# Reshaping a minibinder against a death-on-curing toxin

The surface this binder covered was mostly helical, with a hydrophobic middle and a rim of loops and charged side chains. It belonged to a death-on-curing family toxin from a type II toxin-antitoxin system of Pseudomonadota. Our 92-residue minibinder lay across it with four strands and a helix.

The target sequence: MERKLLQSTLARPRQISAYVRAPSIIDMAAAYTAEIVRNHPFIDGNKRTGFMAGVLFLEPNGYRFTASEEDAAQAVLGLAAGTLDEQGYAAFLRANASFL

The starting binder: PPDSFRFRRLSDRRTPTRRVLEYAFLDDDGRILLSVRAERNSVTRTFRFEASVPGAPAQTLVIEIPNPETFRSLPVAGDAITQFLLAVEAQR

In silico complex, binder last:
Amino acid sequence: MERKLLQSTLARPRQISAYVRAPSIIDMAAAYTAEIVRNHPFIDGNKRTGFMAGVLFLEPNGYRFTASEEDAAQAVLGLAAGTLDEQGYAAFLRANASFL
Amino acid sequence: PPDSFRFRRLSDRRTPTRRVLEYAFLDDDGRILLSVRAERNSVTRTFRFEASVPGAPAQTLVIEIPNPETFRSLPVAGDAITQFLLAVEAQR
């Protein structure tokens, strides 16, 4: 029952090392967003609060969030609905954040 | 499951010593629910966050940066930013 791990392409370990510092910052930003969205601390506003916590975490660390409103909405709604997990949200941030 | 959310990026400005980012979150009628402004100032070595809810005074968080080339206290800063945003949202 390891189907999800068999498709791992570990043939490129050197490219992974190039992302060590950036993935940890991106992963932390995604964790802040997911924690708020998933824990649902408010009746309303969890999505915007979680989203902004992640974005404001990126900015002091030299990243600029560049996704469109539409792409951000799709990602945050997926996280809230459970159709996108925290690692998937981190991948969204990595694709939509430019290191300055 | 929550409804969709909407925002606009109001500014994304940069000078040699400052970077300013500002967002507004909107309800379904296009009214502002919350705005957030973030400024990195390399002269004062600070990050200043301002957030406001219509009808209430703006709230401010300032984070000092001991070394502008490192942000090693990232969990402390991230927790402070999160608590700040939670407090602002609670004003609604």

At the outset, the binder's strands covered target F51, M52 and L56, while its helix reached from L56 to target I36 and F42. All structures and binding outcomes here were computed, and none was measured. Each candidate was built from the best design so far, the incumbent, and compared with it.

## P2T and I81L

We began with P2T and I81L, and the candidate ranked about level with the start. Binder P2 had lacked a steady partner, whereas threonine formed hydrogen bonds with target D44 and R48. In the binder's helix, leucine kept the contact I81 had made with target L56 and added F57. Either hydrophobic shape seemed acceptable there, and the starting design remained the incumbent.

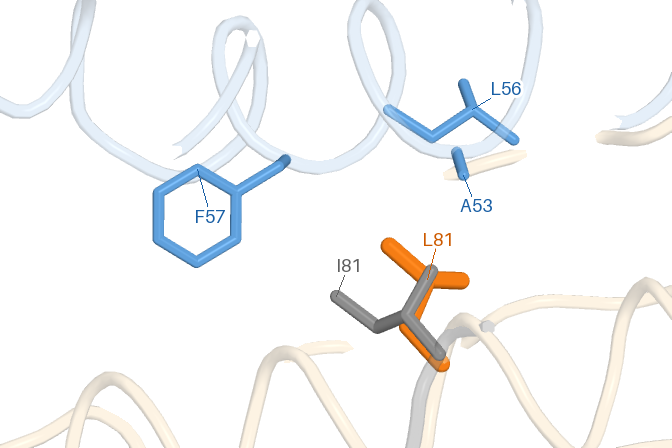
I81L near target A53, L56 and F57, with the old side chain gray, the new one orange and target residues blue. Each close-up shows one of several predicted models, with close polar atoms joined by dashes; the description keeps to bonds found in a majority of the models.

## L34E and E89H

L34E with E89H ranked lower. In the binder's helix, E89 had rested against target F42 and formed a salt bridge with R48. Histidine kept F42 and hydrogen-bonded to target T49, but gave up the bridge. Binder E34, on the third strand, now paired with R48 instead, which apparently did not compensate.

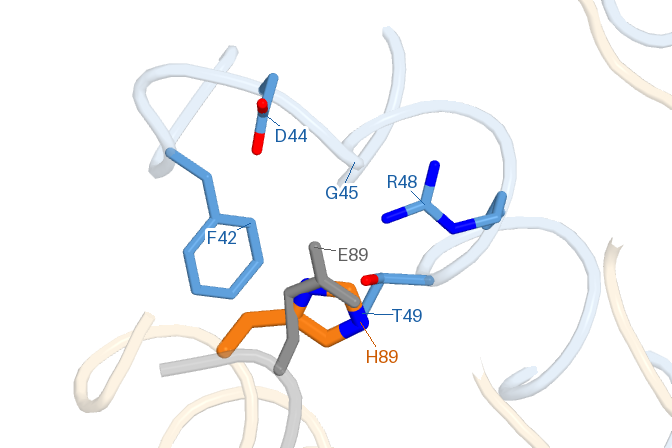
E89H among target F42, D44, R48 and T49.

## L21R, A38E and I81R

The candidate carrying L21R, A38E and I81R was predicted to bind far more weakly. Binder L21 had leaned on target E59, while I81 met target L56 and A38 grazed it. The new design could not be placed reliably, so its contacts were unknown. Surrounding a target leucine with charges was a plausible cause.

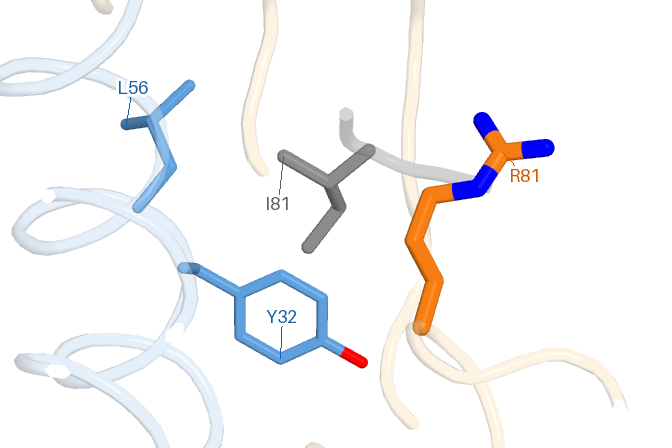
I81R laid onto the incumbent's pose, beside target Y32 and L56.

## L34A and D79E

L34A and D79E left the ranking essentially unchanged and were not kept. Alanine, like the leucine before it, only brushed target R48. In the binder's helix, the longer glutamate gave up a side-chain hydrogen bond to target Y32 but reached L10 and formed a salt bridge with R14, perhaps an even trade.

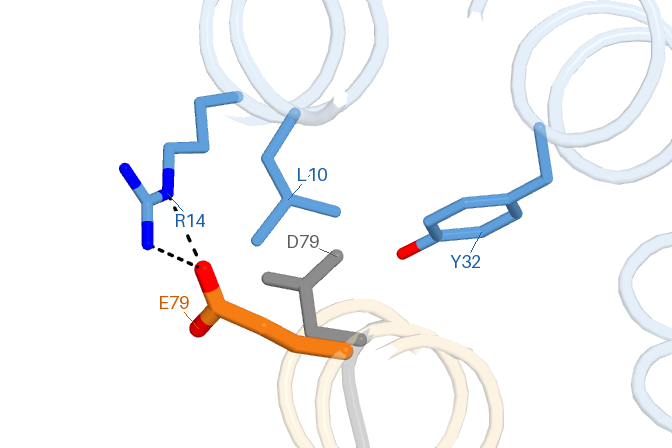
D79E with target L10, R14 and Y32.

## F71Y and E89D

Together, F71Y and E89D were expected to hurt. Binder F71, in a loop, had touched target P60 and N61, and tyrosine kept only N61. Binder D89 still bridged to target R48, but it lost F42 and sat near the negative D44. Preserving charge may not have been enough with a shorter side chain.

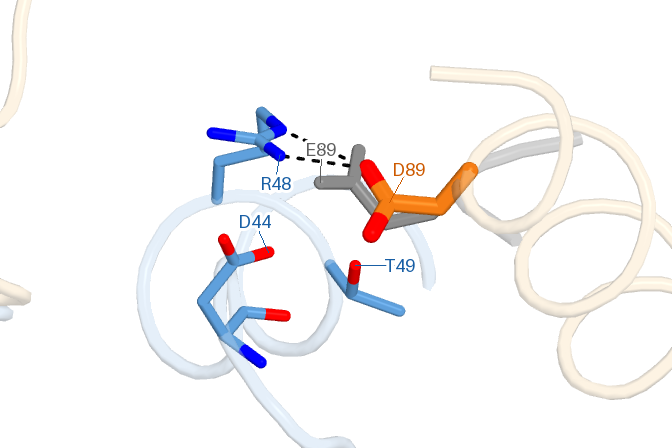
E89D near target D44, R48 and T49.

## F25M and S73E

F25M with S73E ranked higher, and both substitutions entered the incumbent. On the binder's second strand, methionine met target R48, F51 and M52, just as phenylalanine had. Position 73, in a loop, had no lasting contact before or after. Elsewhere, binder R6 gained a salt bridge to target E69, while binder F7 and R9 lost contacts. A flexible methionine may have fitted more easily, but the contacts did not settle which substitution mattered.

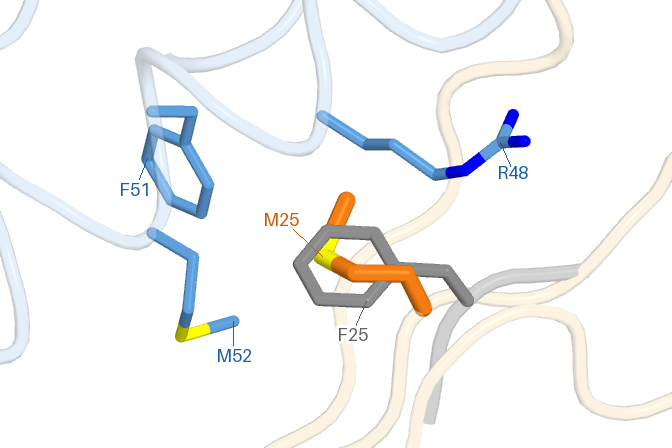
F25M against target R48, F51 and M52.

## D12E and E89L

With D12E and E89L, the design was predicted to bind more weakly. On the binder's first strand, position 12 lost its salt bridge to target R64. Leucine at 89 lay against target F42 and T49 but had no charge to offer R48. Either missing charge pair could have contributed.

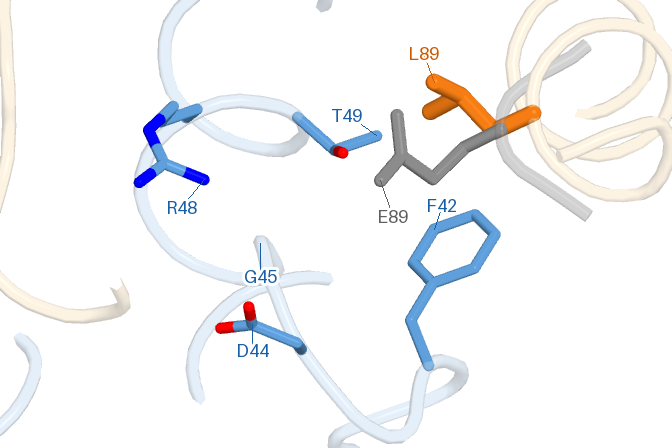
E89L among target F42, D44, R48 and T49.

## L74Y and V76E

The loop substitutions L74Y and V76E were expected to help, and both were carried forward. Binder L74 had by now only skimmed target N61, and the larger tyrosine made fuller contact with it. Neither valine nor glutamate at 76 held on to the target. Meanwhile, binder F7 and R8 replaced R6 against target E69. Closer loop packing was one possible explanation, though the pair was never separated.

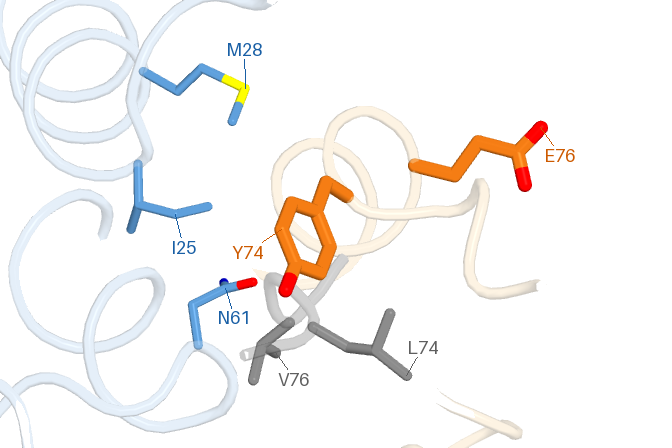
L74Y and V76E with target I25, M28 and N61.

## D12Y, F49Y and E89D

Combining D12Y, F49Y and E89D gave a candidate that ranked lower. Binder Y12 touched target R64 without the former salt bridge. On the fourth strand, Y49 kept target L56 and P60 and added a hydrogen bond to the L56 backbone. Binder D89 again lost target F42 and approached D44, and binder R19 lost its bridge to target E59. Poorer charge matching may have outweighed the new bond.

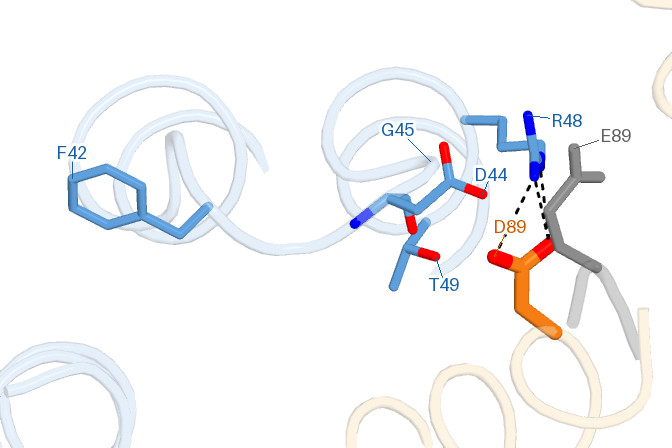
E89D surrounded by target F42, D44, R48 and T49.

## D79Y and I81N

D79Y and I81N, both in the binder's helix, were expected to hurt badly. Tyrosine lost the aspartate's hydrogen bonding to target Y32 and merely grazed S17. Asparagine left target L56 without finding another partner, and the binder adopted a different pose. The pair had probably removed contacts that held the helix in place.

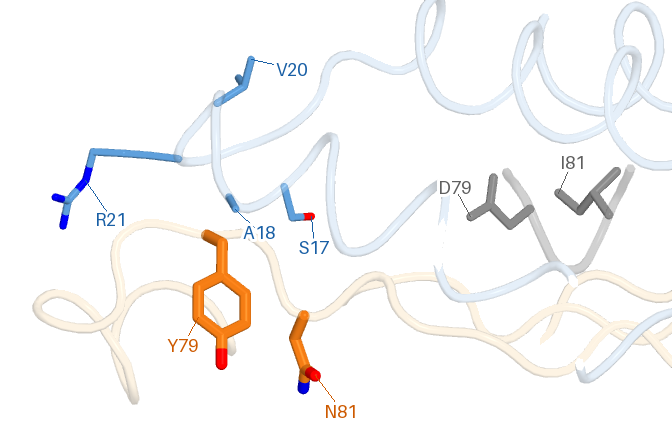
D79Y and I81N with target S17, A18, V20 and R21.

## R40A and I81T

R40A with I81T ranked far lower. On the binder's third strand, position 40 scarcely reached target P60 with either side chain. Threonine at 81 lost target L56, and the pose changed again. Threonine branches like isoleucine but is smaller and more polar, which suggested a need for hydrophobic bulk here.

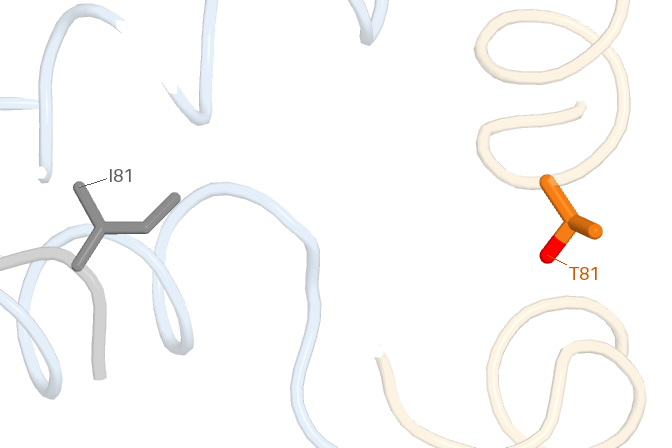
A close view of I81T in the binder.

## L34V and R92E

Next came L34V and R92E, a candidate predicted to bind much more weakly. Valine, like leucine, made only glancing contact with target R48 and M52. Binder R92, at the chain's end, had sat near the similarly charged target R48, yet reversing its charge produced no steady interaction. Binder R19 lost its bridge to target E59, and binder E89 lost target F42. The contacts at the substituted positions did not explain so large a drop.

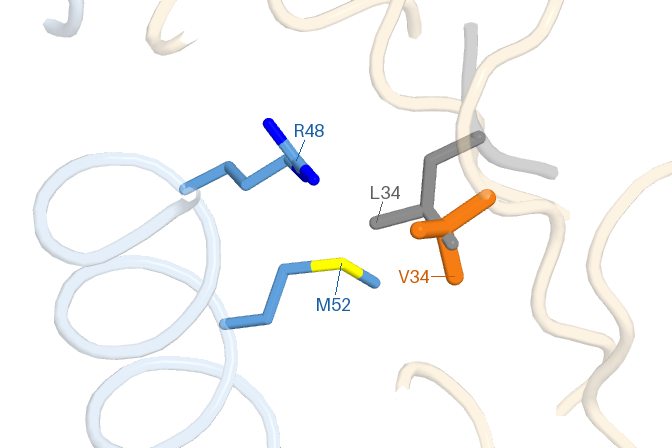
L34V beside target R48 and M52.

## F5Y and V36F

With F5Y and V36F, the candidate ranked far below the incumbent. Binder F5, in the opening loop, had nestled in a largely hydrophobic patch. Tyrosine retained target K47, R48, A73 and V76 but lost F51, A72 and L77. On the third strand, F36 met target M52 and L56 as valine had, while the binder as a whole shifted. The added hydroxyl, the bulkier strand residue or both may have disturbed a close fit.

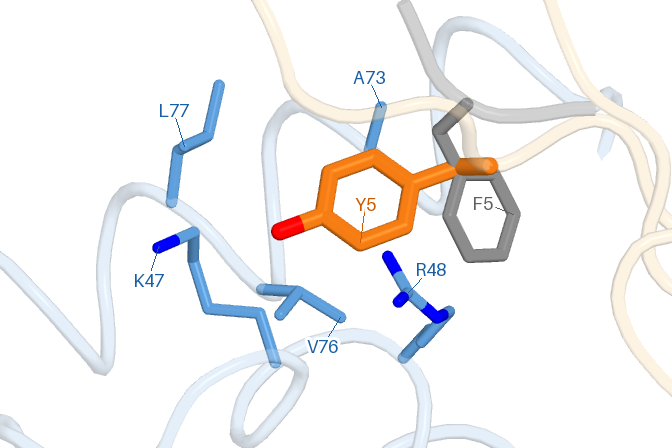
F5Y among target K47, R48, A73, V76 and L77.

## R40K and F49W

R40K and F49W together were expected to hurt. Lysine gained a hydrogen bond to the backbone of target P60. Binder F49, however, had spanned target L56 and P60, and tryptophan kept only L56. Binder F7 and R8 also lost their packing against target E69. The larger ring may have fitted this space less well.

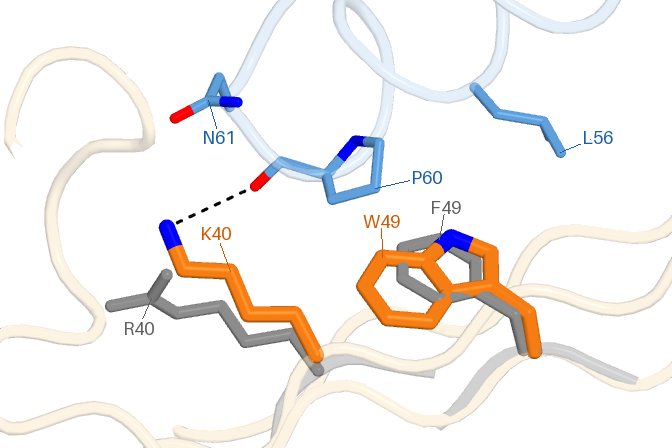
F49W and R40K near target L56, P60 and N61.

## F47W, Y74L and Q83N

The candidate with F47W, Y74L and Q83N was predicted to bind more tightly and became the incumbent. On the fourth strand, W47 kept target P60 but let go of E59. The restored binder L74 lay against P60 and formed a backbone hydrogen bond with target N61. Position 83, in the helix, had no steady partner either way.

Nearby, binder F71 and E73 gained backbone-to-backbone hydrogen bonds with target G62 and P60, respectively, while backbone bonds to target Y32 disappeared. This closer pairing of loops may have explained the gain, though no single substitution could take the credit.

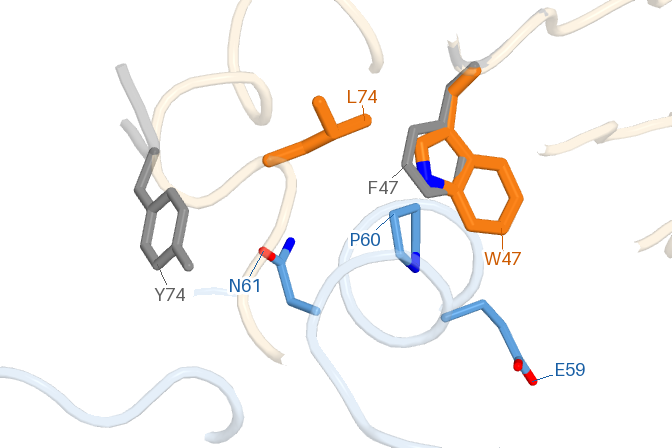
Y74L and F47W beside target E59, P60 and N61.

## L33M, R72L and L86Y

L33M, R72L and L86Y ranked lower as a group. On the third strand, methionine retained target R48. In the loop, leucine kept target I25 and added N61, and in the helix, tyrosine met target I36, F42 and T49 as leucine had. These similar contacts offered little explanation, although binder R8 did lose a salt bridge to target E69.

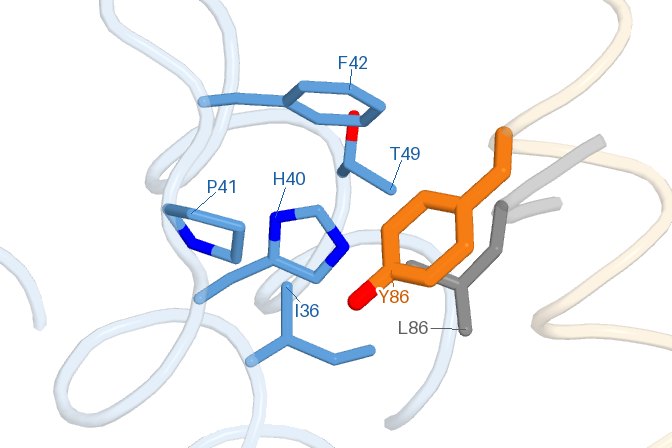
L86Y among target I36, H40, P41, F42 and T49.

## D12E and Y23T

D12E with Y23T was predicted to bind more weakly. Binder E12 gained a salt bridge to target R64 but approached the negative E59. On the second strand, binder Y23 had covered target M52, V55 and L56 and hydrogen-bonded to E59, whereas threonine hardly reached M52. Uncovering that hydrophobic surface probably contributed.

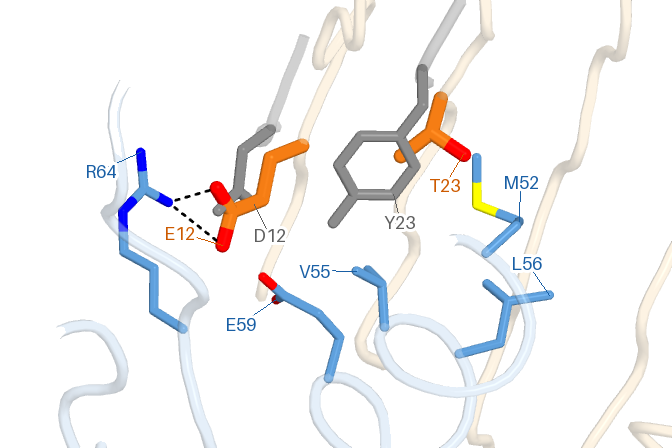
Y23T and D12E with target M52, V55, L56, E59 and R64.

## D3W and A38Y

D3W and A38Y made no clear difference to the ranking, so the incumbent stayed. In the opening loop, tryptophan kept target L77 but gave up the aspartate's salt bridge to K47. On the third strand, tyrosine reached target P60, where alanine had only brushed L56. Gains and losses apparently balanced.

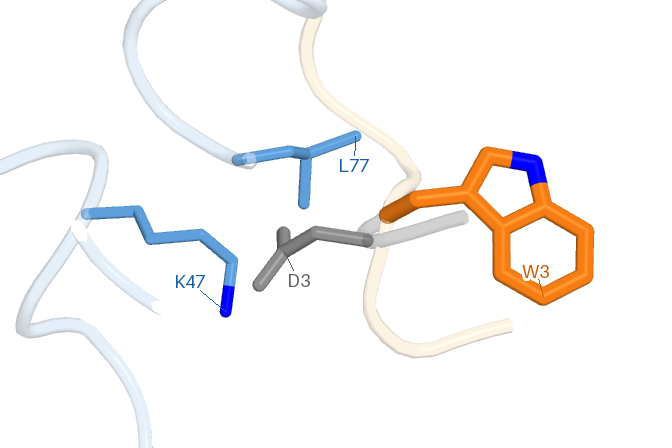
D3W beside target K47 and L77.

## F25M, F47W, S73E, V76E and Q83N together

The best design overall was the candidate made with F47W, Y74L and Q83N, and it ranked far higher than the start. It also carried F25M, S73E and V76E, while position 74 had returned to its original leucine.

The final binder: PPDSFRFRRLSDRRTPTRRVLEYAMLDDDGRILLSVRAERNSVTRTWRFEASVPGAPAQTLVIEIPNPETFRELPEAGDAITNFLLAVEAQR

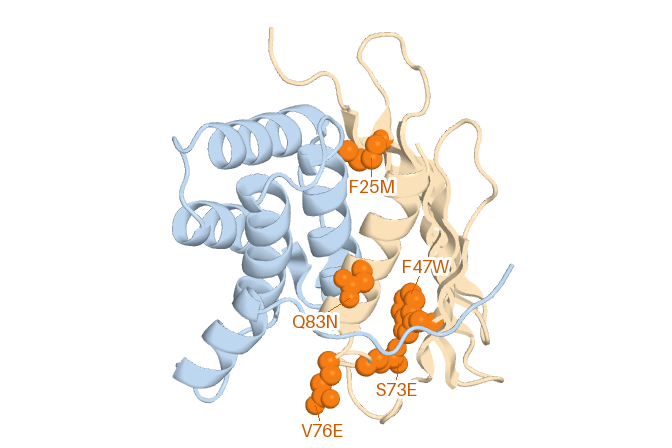
The whole final complex, with the target pale blue, the binder pale orange and side chains that differed from the start as orange spheres.

So what did this target want? Over target F51, M52 and L56, the predictions favored a hydrophobic cover made from binder F5, F7, Y23, M25, V36, F49, I81 and L85, with L86 extending it to target I36 and F42. Position 81 tolerated leucine, but candidates with arginine, asparagine or threonine there ranked far lower. Candidates that enlarged F5, V36, F49 or L86, or shrank Y23, also fell back.

At the rim, the predictions favored glutamate at binder 89, which could both touch target F42 and pair with R48. Every candidate with histidine, leucine or aspartate there ranked lower. The best design also set binder arginines against target E59 and E69, placed W47 and L74 on target P60, and hydrogen-bonded its loop backbone to target P60 through G62.

Because substitutions always came in groups, these preferences remained inferences. On balance, the predictions favored preserving those rim interactions and avoiding charges, small polar side chains and extra bulk in the hydrophobic center.